A helical minibinder against a bacterial glycosyltransferase

A protein surface made of loops and short stretches of helix poses a mixed chemical problem. Its exposed backbone groups need hydrogen-bonding partners when water is displaced, while the prolines, tryptophans and aliphatic side chains among them call for nonpolar contact. Such a site, on a glycosyltransferase from Pseudomonadota, was the target of a 67-residue minibinder. Every structure and binding outcome described here came from computation, not experiment.

The target sequence, possibly one domain of the enzyme, was: MIDTLIVVKNNHYGLTRDAELLAGAIREFGVSVEVVGISERKLVDRLVGRKLARRAVHIERVFPQWLSAAQENFLIPNQERFPRRHLRRLRRCDLILTKTMEACGAFAGQGVPIEHLGFTSEDRFDPAVVRNWSRVLHLAGGSTLKGTDDVISLWDRHPEWPELVLVQKRQNAPARVADNVKLITGYIDDADLRRLQNECGIHLCPSRSEGWGHNIVEGLSCGALVITTDGAPMNEHIRPEFGLLVAAERSEARHLGTNHFVGLQALEQAIGAAIGMSWSAKQRMGELARQRFVEIDSGFHARAKQLLGSSSLPIER

The starting binder was: SEEVEQFEEFAEKLVKRVSGSEEALEKAIKFLEKQLKNNPELKDVIEKYLKILREKLKELKKREKKR

Modelled complex:
């Protein structure tokens, strides 16, 4: 019997970043851990209630097909992607481990104990890469919740601004961009992405919602000046001493979370402030951003050891 | 010097990008004037490109008057 199963939706040729980060932390405690996809539960085992592990940790959602596989079931939710119809599945959970303080509020009152786990992101820092404190990175990928349209419209109006590097999947990409925008729509190798994350001194993350905010925290790991939305949970990562928070002008519900929409003028002002700031001031803020990443990462490992360490009795019943 | 070299690369691209538009030239001049205030260690290189941009704006305004 293994100690911990991590149950995640993506089970083809890869694991989600969250499952990999969590499994890595758990292995550091000497606890046996296996990551399984939701479709890998054998029907016979499910029908007879075969136990495979002491603990199952469900990522994002509760997966009914895996509840009988473990003696206890924990959930690490993404509140902005948690369907309300799944709330009743929580009564089969022994503990909710939240990545953010917003998630603590979002899942309060469901009759399940909650512990703040925090989380982390991959350390993307590469000191060999020469940083350009005027160059701006926006990682949109395949998401429409990163505020990318606002970013594009602002660069259309500012031919005087330094280059924006925009990474966005072709299906969401505009037909054309301003001359000071470098649009990357194809495959980008991880080494090239890491180089861009270090080369661009300003990371622009005006996300409307996040489960954790890997793009924000990876920017902190690189010691970049991060600009993000002043709305939970994005604003949990950033303090004014090392980053810029952009006021949201409106908000709306998204599942158990909230979409925050930055004001376009506020975003324009924050970008202008970042690119206008002296390079030495940005470097000093970047050093504090790096310290924030170390604080986030070490806090996650400490809480994960406390909450998920040891093969002894369950934390709570 | 590394900061100066990176700024110079940006500024050369800026000049090419804005030289065909009076509005873009005015925005670029205002932007560099703010950079000069905020980055005194870049004074010489910023003033070089301010002079270039101001001359291009003057030439563009001349052509529009002459039309």
């Amino acid at each position: 019997m293994i100690d911990t199963l991590i149950v995640v939706k993506n089970n083809h040729y890869g694991l989600t970043r969250d499952a990999e980060l969590l499994a890595g932390a758990i292995r550091e405690f000497g606890v046996s851990v296996e990551v399984v996809g939701i479709s890998e539960r054998k029907l016979v085992d499910r029908l007879v209630g075969r136990k495979l592990a002491r603990r199952a940790v469900h990522i994002e959602r509760v997966f009914p097909q895996w509840l009988s596989a473990a003696q206890e079931n924990f959930l690490i939710p993404n509140q902005e992607r948690f369907p309300r119809r799944h709330l009743r599945r929580l009564r089969r959970c022994d503990l909710i481990l939240t990545k953010t303080m917003e998630a603590c509020g979002a899942f309060a009152g469901q009759g399940v104990p909650i512990e703040h786990l925090g989380f982390t992101s991959e350390d993307r820092f590469d000191p060999a890469v020469v940083r350009n404190w005027s160059r701006v990175l926006h990682l949109a990928g395949g998401s429409t919740l990163k505020g990318t349209d606002d970013v594009i419209s602002l660069w259309d109006r500012h031919p005087e601004w330094p280059e924006l590097v925009l990474v966005q999947k072709r299906q969401n990409a505009p037909a054309r961009v301003a001359d000071n925008v470098k649009l990357i729509t194809g495959y980008i190798d991880d080494a090239d992405l890491r180089r861009l994350q270090n080369e661009c001194g300003i990371h622009l993350c005006p996300s409307r919602s996040e489960g954790w905010g890997h793009n924000i925290v990876e920017g902190l790991s690189c010691g970049a000046l991060v600009i993000t939305t002043d709305g939970a949970p994005m604003n949990e990562h950033i303090r004014p001493e090392f980053g810029l928070l952009v006021a949201a002008e409106r908000s709306e519900a998204r599942h158990l979370g909230t979409n925050h929409f930055v004001g376009l003028q506020a975003l324009e002002q924050a970008i202008g402030a970042a690119i206008g700031m002296s390079w030495s001031a940005k470097q000093r803020m970047g050093e504090l951003a790096r310290q924030r990443f170390v604080e986030i990462d070490s806090g996650f490992h400490a809480r994960a050891k406390q909450l998920l360490g040891s093969s002894s009795l369950p934390i709570e019943r | 010097s590394e900061e100066v070299e990176q700024f110079e690369e940006f500024a050369e691209k800026l000049v090419k990008r804005v030289s065909g538009s009076e509005e873009a030239l005015e925005k670029a001049i205002k932007f560099l004037e703010k950079q000069l205030k905020n980055n005194p260690e870049l004074k010489d290189v910023i003033e070089k490109y301010l002079k270039i941009l101001r001359e291009k704006l003057k030439e563009l305004k001349k052509r529009e008057k002459k039309r």

The binder's first helix ran from target Val130, Asn132 and Trp279 to the target loop spanning Pro159 to Pro162. Its second helix returned past that loop toward target Ile275 and Gly276. Each mutant was made from, and compared with, the best design so far, called the reference.

The first mutant changed binder glutamate 3 to lysine and phenylalanine 31 to tryptophan. Glu3 had rested on target Trp279, and Phe31 on target Glu160 and Ile275. With these replacements, the complex was predicted to form far less readily. Both new residues kept the old contacts and Trp31 added target Pro162, but binder Gln6 lost touch with Trp279. Either the charge reversal or the bulkier ring could have been responsible.

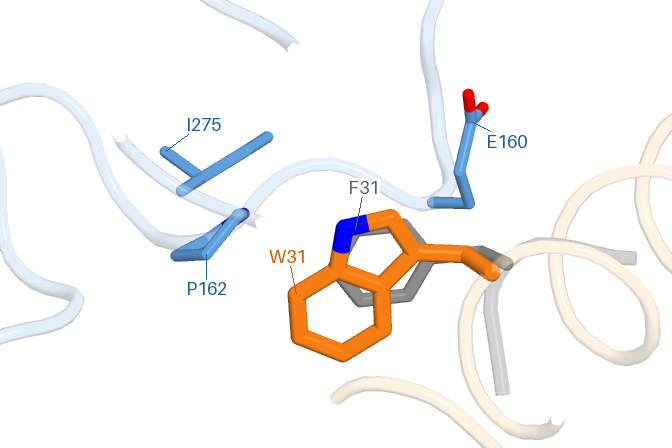
Phenylalanine 31 to tryptophan beside target Glu160, Pro162 and Ile275, with the old side chain gray, the new one orange and target residues blue. These views use one predicted model apiece and draw its polar contacts as dashes; the text follows the consensus of the predictions, so the two can differ.

Binder glutamate 41 to arginine altered a loop residue that only grazed target Ser280. When it was introduced, predicted binding was essentially unchanged, and the starting design remained the reference. Arginine grazed the same serine, suggesting that charge mattered little at this edge of the site.

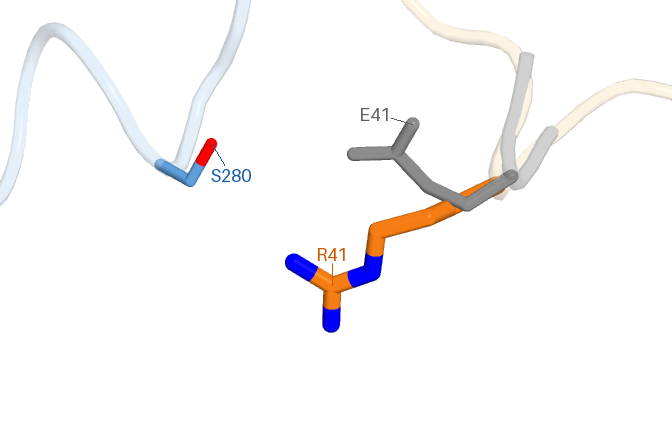
Glutamate 41 to arginine near target Ser280.

The next mutant combined binder glutamate 2 to lysine with alanine 28 to leucine. Glu2 had lain against target Val130, while Ala28 had just brushed target Glu160. The pair seemed to hurt modelled binding severely, and no reliable bound arrangement emerged. Crowding by leucine was plausible, but could not be separated from the charge reversal.

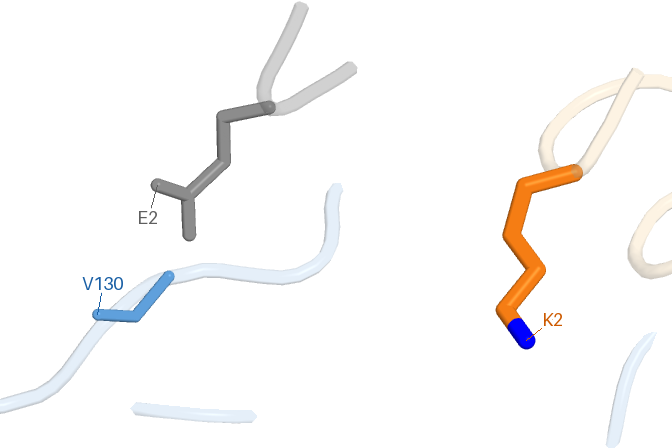
Glutamate 2 to lysine near target Val130, with the mutant laid onto the reference pose.

Binder glutamate 3 to alanine was paired with lysine 34 to threonine. Glu3 had touched target Trp279, whereas Lys34 had no lasting partner on the target. This mutant was predicted to bind more strongly and became the reference, carrying both replacements forward. Ala3 still met Trp279, Thr34 lightly touched target Gly276, and binder Asn38 gained contact with target Ser278. A methyl group may have suited the tryptophan without the cost of dehydrating a carboxylate, although neither replacement could be credited alone.

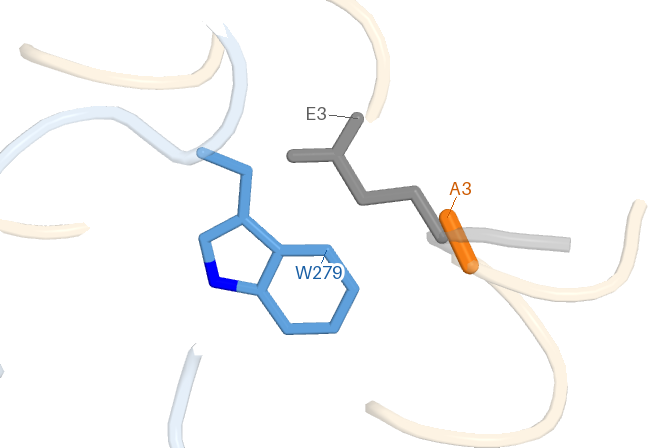
Glutamate 3 to alanine beside target Trp279.

Binder glutamine 6 to glycine came with arginine 17 to leucine. Gln6 had hydrogen-bonded to the backbone of target Arg131 and touched Asn132 and Trp279. Arg17 had bonded to the backbone of target Pro159 and Trp161 and lain against Asp179 and Asn180. The expectation from modelling was much weaker binding, and the mutant could not be placed with confidence. Neither new side chain could form hydrogen bonds, and glycine may also have loosened the helix.

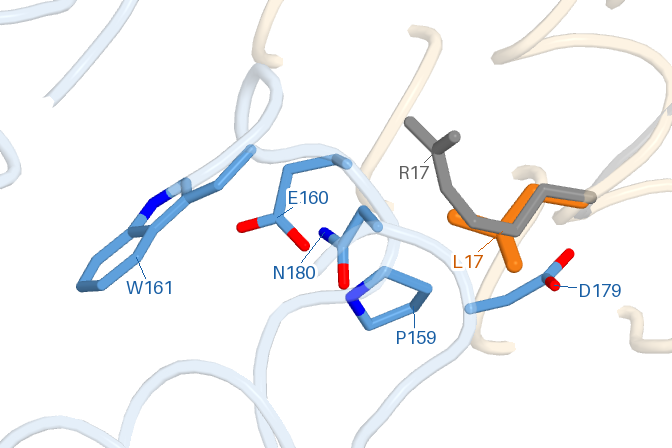
Arginine 17 to leucine, superimposed on the reference pose, among target Pro159, Glu160, Trp161, Asp179 and Asn180.

In the binder's second helix, lysine 27 to histidine accompanied asparagine 38 to glutamine. Lys27 had bonded to the backbone of target Arg157 and touched Glu160; Asn38 had bonded to the backbone of target Gly276 and touched Ser278. With both replaced, the complex was expected to form far less readily, and its geometry was uncertain. Hydrogen bonds depend closely on distance, so histidine may have fallen short or glutamine overreached.

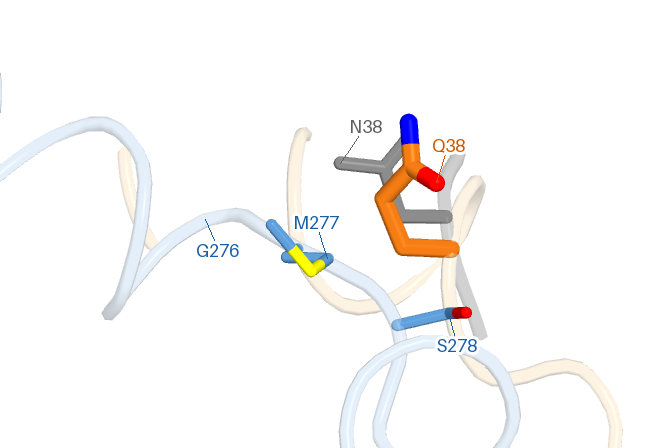
Asparagine 38 to glutamine beside target Gly276, Met277 and Ser278.

Binder leucine 14 to glutamine and valine 18 to isoleucine altered residues that had touched target Glu160 and Pro159, respectively. When both were introduced, computed binding was greatly weakened. Yet Gln14 made a hydrogen bond to the Glu160 backbone, and Ile18 still met Pro159. The contacts did not explain the loss, but showed that an added hydrogen bond need not improve a design.

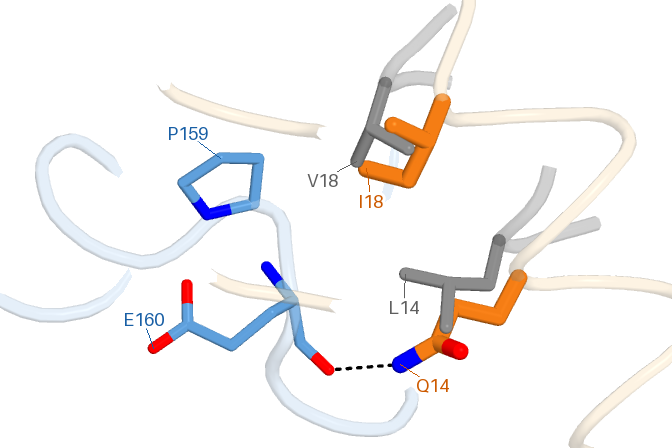
Leucine 14 to glutamine and valine 18 to isoleucine beside target Pro159 and Glu160.

Binder alanine 28 to asparagine was tried alone, at a position in faint contact with target Glu160. The replacement appeared to do great harm to predicted binding, leaving no dependable model of the complex. As with the earlier leucine, there may have been too little room for a larger side chain. A faint contact evidently did not mean that a position was free to vary.

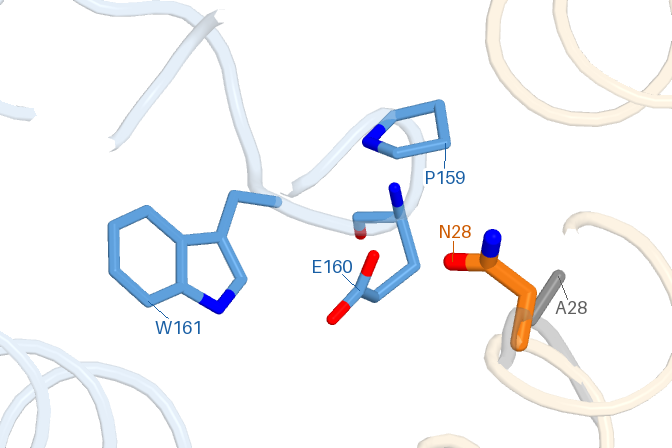
Alanine 28 to asparagine, overlaid on the reference pose, near target Pro159, Glu160 and Trp161.

Binder lysine 27 to phenylalanine and asparagine 38 to threonine again replaced the residues bonded to the target backbone at Arg157 and Gly276. This mutant was computed to bind far less strongly than the reference and had no well-defined placement. Phenylalanine lacked a side-chain donor, and threonine had less reach than asparagine. Lost backbone bonds could account for both mutants at these positions, though neither position was tested alone.

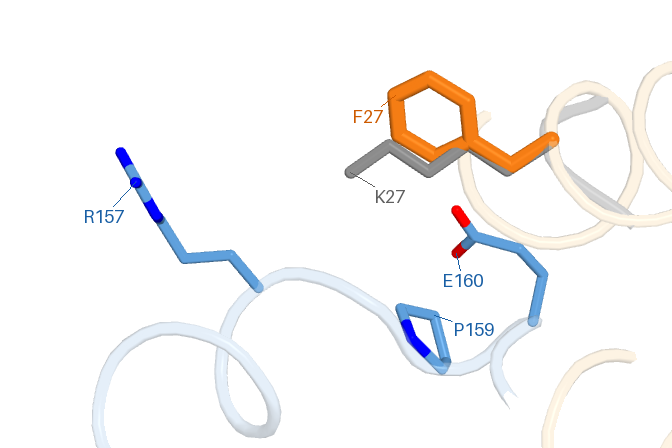
Lysine 27 to phenylalanine, laid onto the reference pose, near target Arg157, Pro159 and Glu160.

Binder glutamine 6 to phenylalanine replaced the amide that had bonded to the target Arg131 backbone beside Asn132 and Trp279. The computed estimate was that binding stayed about the same, and the reference was kept. Phe6 gave up the hydrogen bond but lay against target Val130, Asn132 and Trp279. Its broad aromatic face probably compensated for the missing polar interaction.

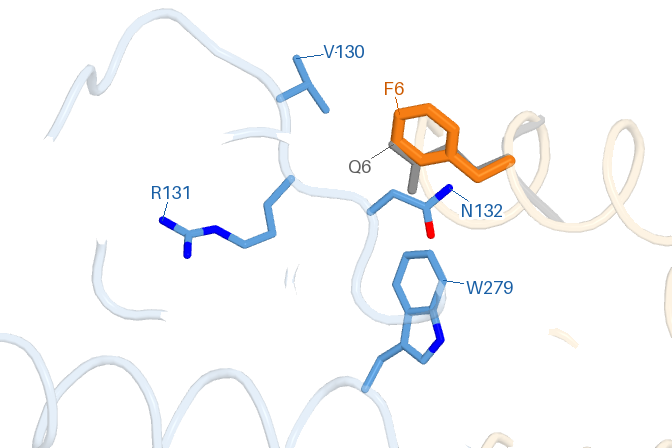
Glutamine 6 to phenylalanine among target Val130, Arg131, Asn132 and Trp279.

Binder valine 18 to leucine lengthened a side chain resting on target Pro159. After this replacement, the complex was predicted to form much less readily. Leu18 still touched the proline, and binder Asn39 gained contact with target Ser278, so the contacts offered no clear cause. Together with the earlier isoleucine mutant, the result suggested a space fitted to valine's size.

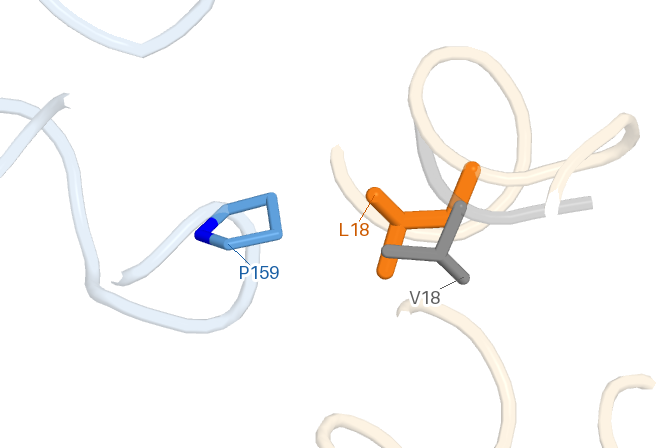
Valine 18 to leucine beside target Pro159.

Binder alanine 3 to valine enlarged a residue lying against target Trp279. When valine entered the reference, modelled binding was weakened. Val3 kept that contact and binder Thr34 settled against target Gly276, but binder Gln6 lost its bond to target Arg131 and its contact with Asn132. The branched side chain may have displaced Gln6, one helical turn away.

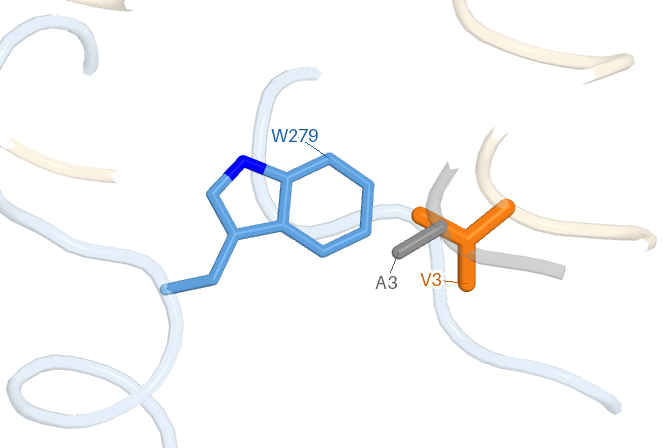
Alanine 3 to valine beside target Trp279.

Binder glutamine 35 to methionine replaced a residue hydrogen-bonded to the backbone of target Ile275. This seemed to do almost nothing to predicted binding and was not retained. Met35 only skimmed target Ile275 and Gly276, and binder Phe31 lost a contact it had made with target Pro162 in the reference. The original bond perhaps offered little advantage over bonding to water.

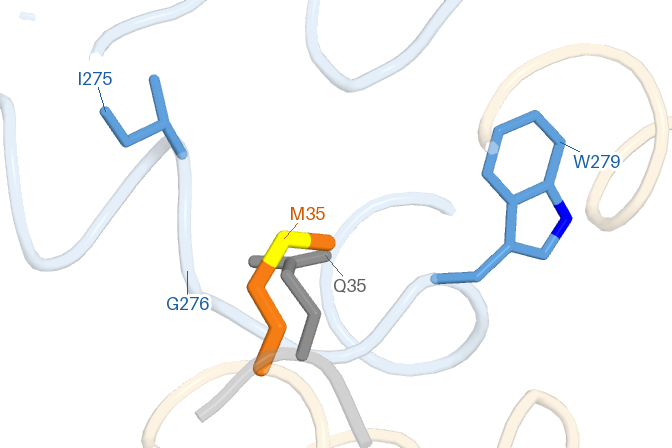
Glutamine 35 to methionine near target Ile275, Gly276 and Trp279.

Binder glutamine 6 to threonine shortened the side chain that had reached target Arg131, Asn132 and Trp279. The mutant was predicted to bind much less strongly than the reference. Thr6 retained Asn132 and Trp279 but lost the Arg131 bond, while contact with target Ser278 passed from binder Asn38 to Asn39. Threonine, which is also poorly suited to helices, apparently supplied neither glutamine's reach nor phenylalanine's surface.

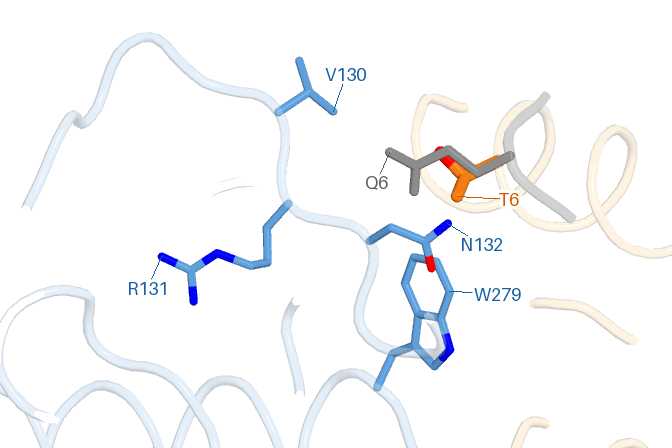
Glutamine 6 to threonine among target Val130, Arg131, Asn132 and Trp279.

Binder glutamine 6 to methionine put a nonpolar chain of similar length in place of the one bonded to target Arg131. The prediction was weaker binding, although the loss was smaller than with threonine. Met6 touched target Val130, Arg131, Asn132 and Trp279 without the hydrogen bond, and binder Asn38 lost contact with target Ser278. A flexible chain may have compensated less fully than a rigid ring.

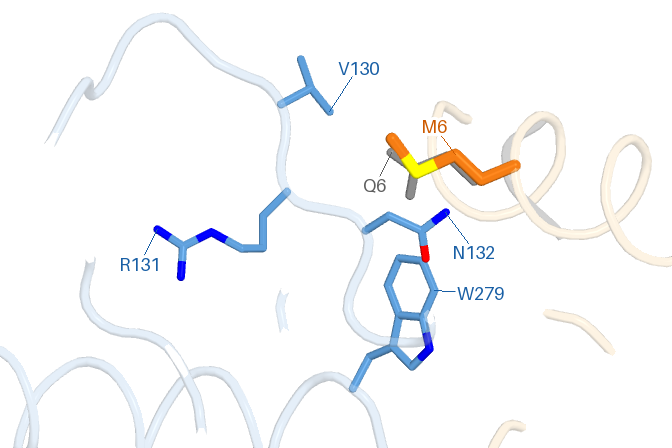
Glutamine 6 to methionine among target Val130, Arg131, Asn132 and Trp279.

Binder phenylalanine 31 to leucine replaced a ring lying against target Glu160, Pro162 and Ile275. With leucine there, the complex was predicted to form more readily, and this mutant became the reference. Leu31 kept Glu160 and Ile275 but gave up Pro162. Elsewhere, binder Thr34, Asn39 and Leu42 gained close contact with target Gly276, Ser278 and Trp279, respectively. The smaller residue probably let the second helix and following loop sit closer, a reading consistent with the poor result for the tryptophan-containing mutant.

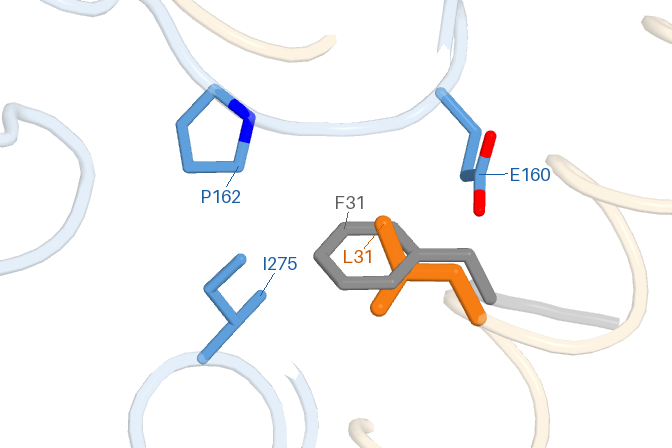
Phenylalanine 31 to leucine beside target Glu160, Pro162 and Ile275.

Binder leucine 14 to alanine trimmed a side chain that had leaned on target Glu160. When it was introduced, computed binding was left about the same, so Leu14 stayed. Ala14 scarcely reached Glu160, but binder Val18 now touched it, and binder Gln6 gained hydrogen bonds to target Trp279 and the Trp133 backbone. Meanwhile, binder Glu2, Phe10 and Ala24 lost contact with target Val130, Ser134 and Pro159, respectively. The gains and losses apparently balanced.

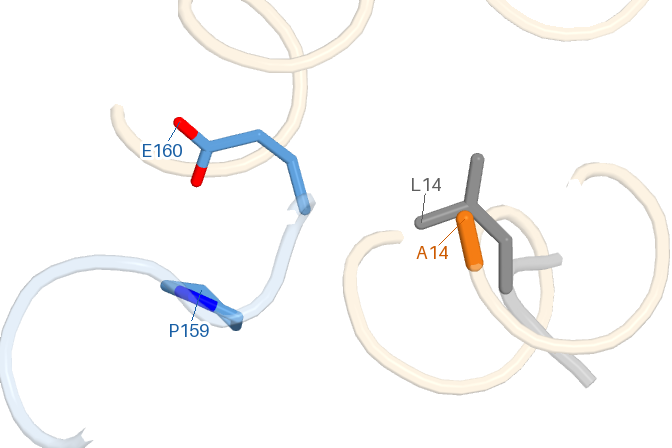
Leucine 14 to alanine near target Pro159 and Glu160.

The best design overall carried glutamate 3 to alanine, phenylalanine 31 to leucine and lysine 34 to threonine. It was predicted to bind better than the starting design, with a confidently modelled interface.

Its sequence was: SEAVEQFEEFAEKLVKRVSGSEEALEKAIKLLETQLKNNPELKDVIEKYLKILREKLKELKKREKKR

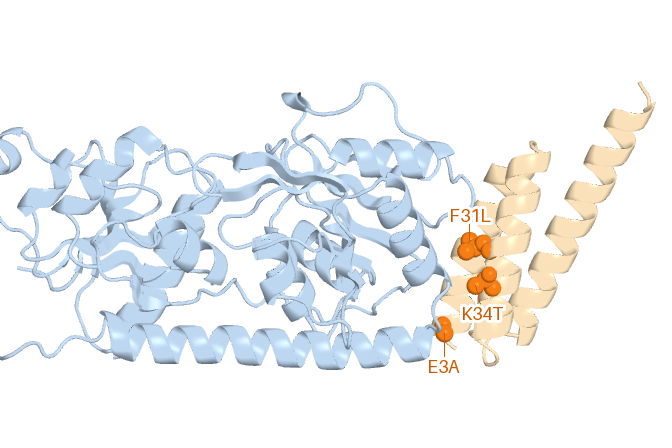
The whole final complex, with the target pale blue, the binder pale orange and side chains that differ from the start as orange spheres.

Taken together, the predictions favored polar side chains that reached the target's backbone, with compact nonpolar residues between them. Binder Arg17 and Lys27 bonded to the target stretch from Arg157 to Trp161, and binder Asn38 to target Gly276. These appeared worth preserving, although they were changed only in double mutants. Binder position 6 did best with glutamine or phenylalanine, and less well with methionine or threonine. Binder Phe7, Phe10, Asn39 and Leu42 also lined the interface but were never varied.

For nonpolar contact, the predictions favored alanine over valine at binder position 3 against target Trp279, valine over leucine at position 18 against target Pro159, and leucine over phenylalanine at position 31 against target Glu160 and Ile275. Binder positions 14, 35 and 41 tolerated alanine, methionine and arginine, respectively, without gain. The changes to avoid, on this computed evidence, were added bulk at binder positions 3, 18, 28 and 31, a short side chain at position 6, and, less certainly, loss of the backbone-binding residues at positions 17, 27 and 38.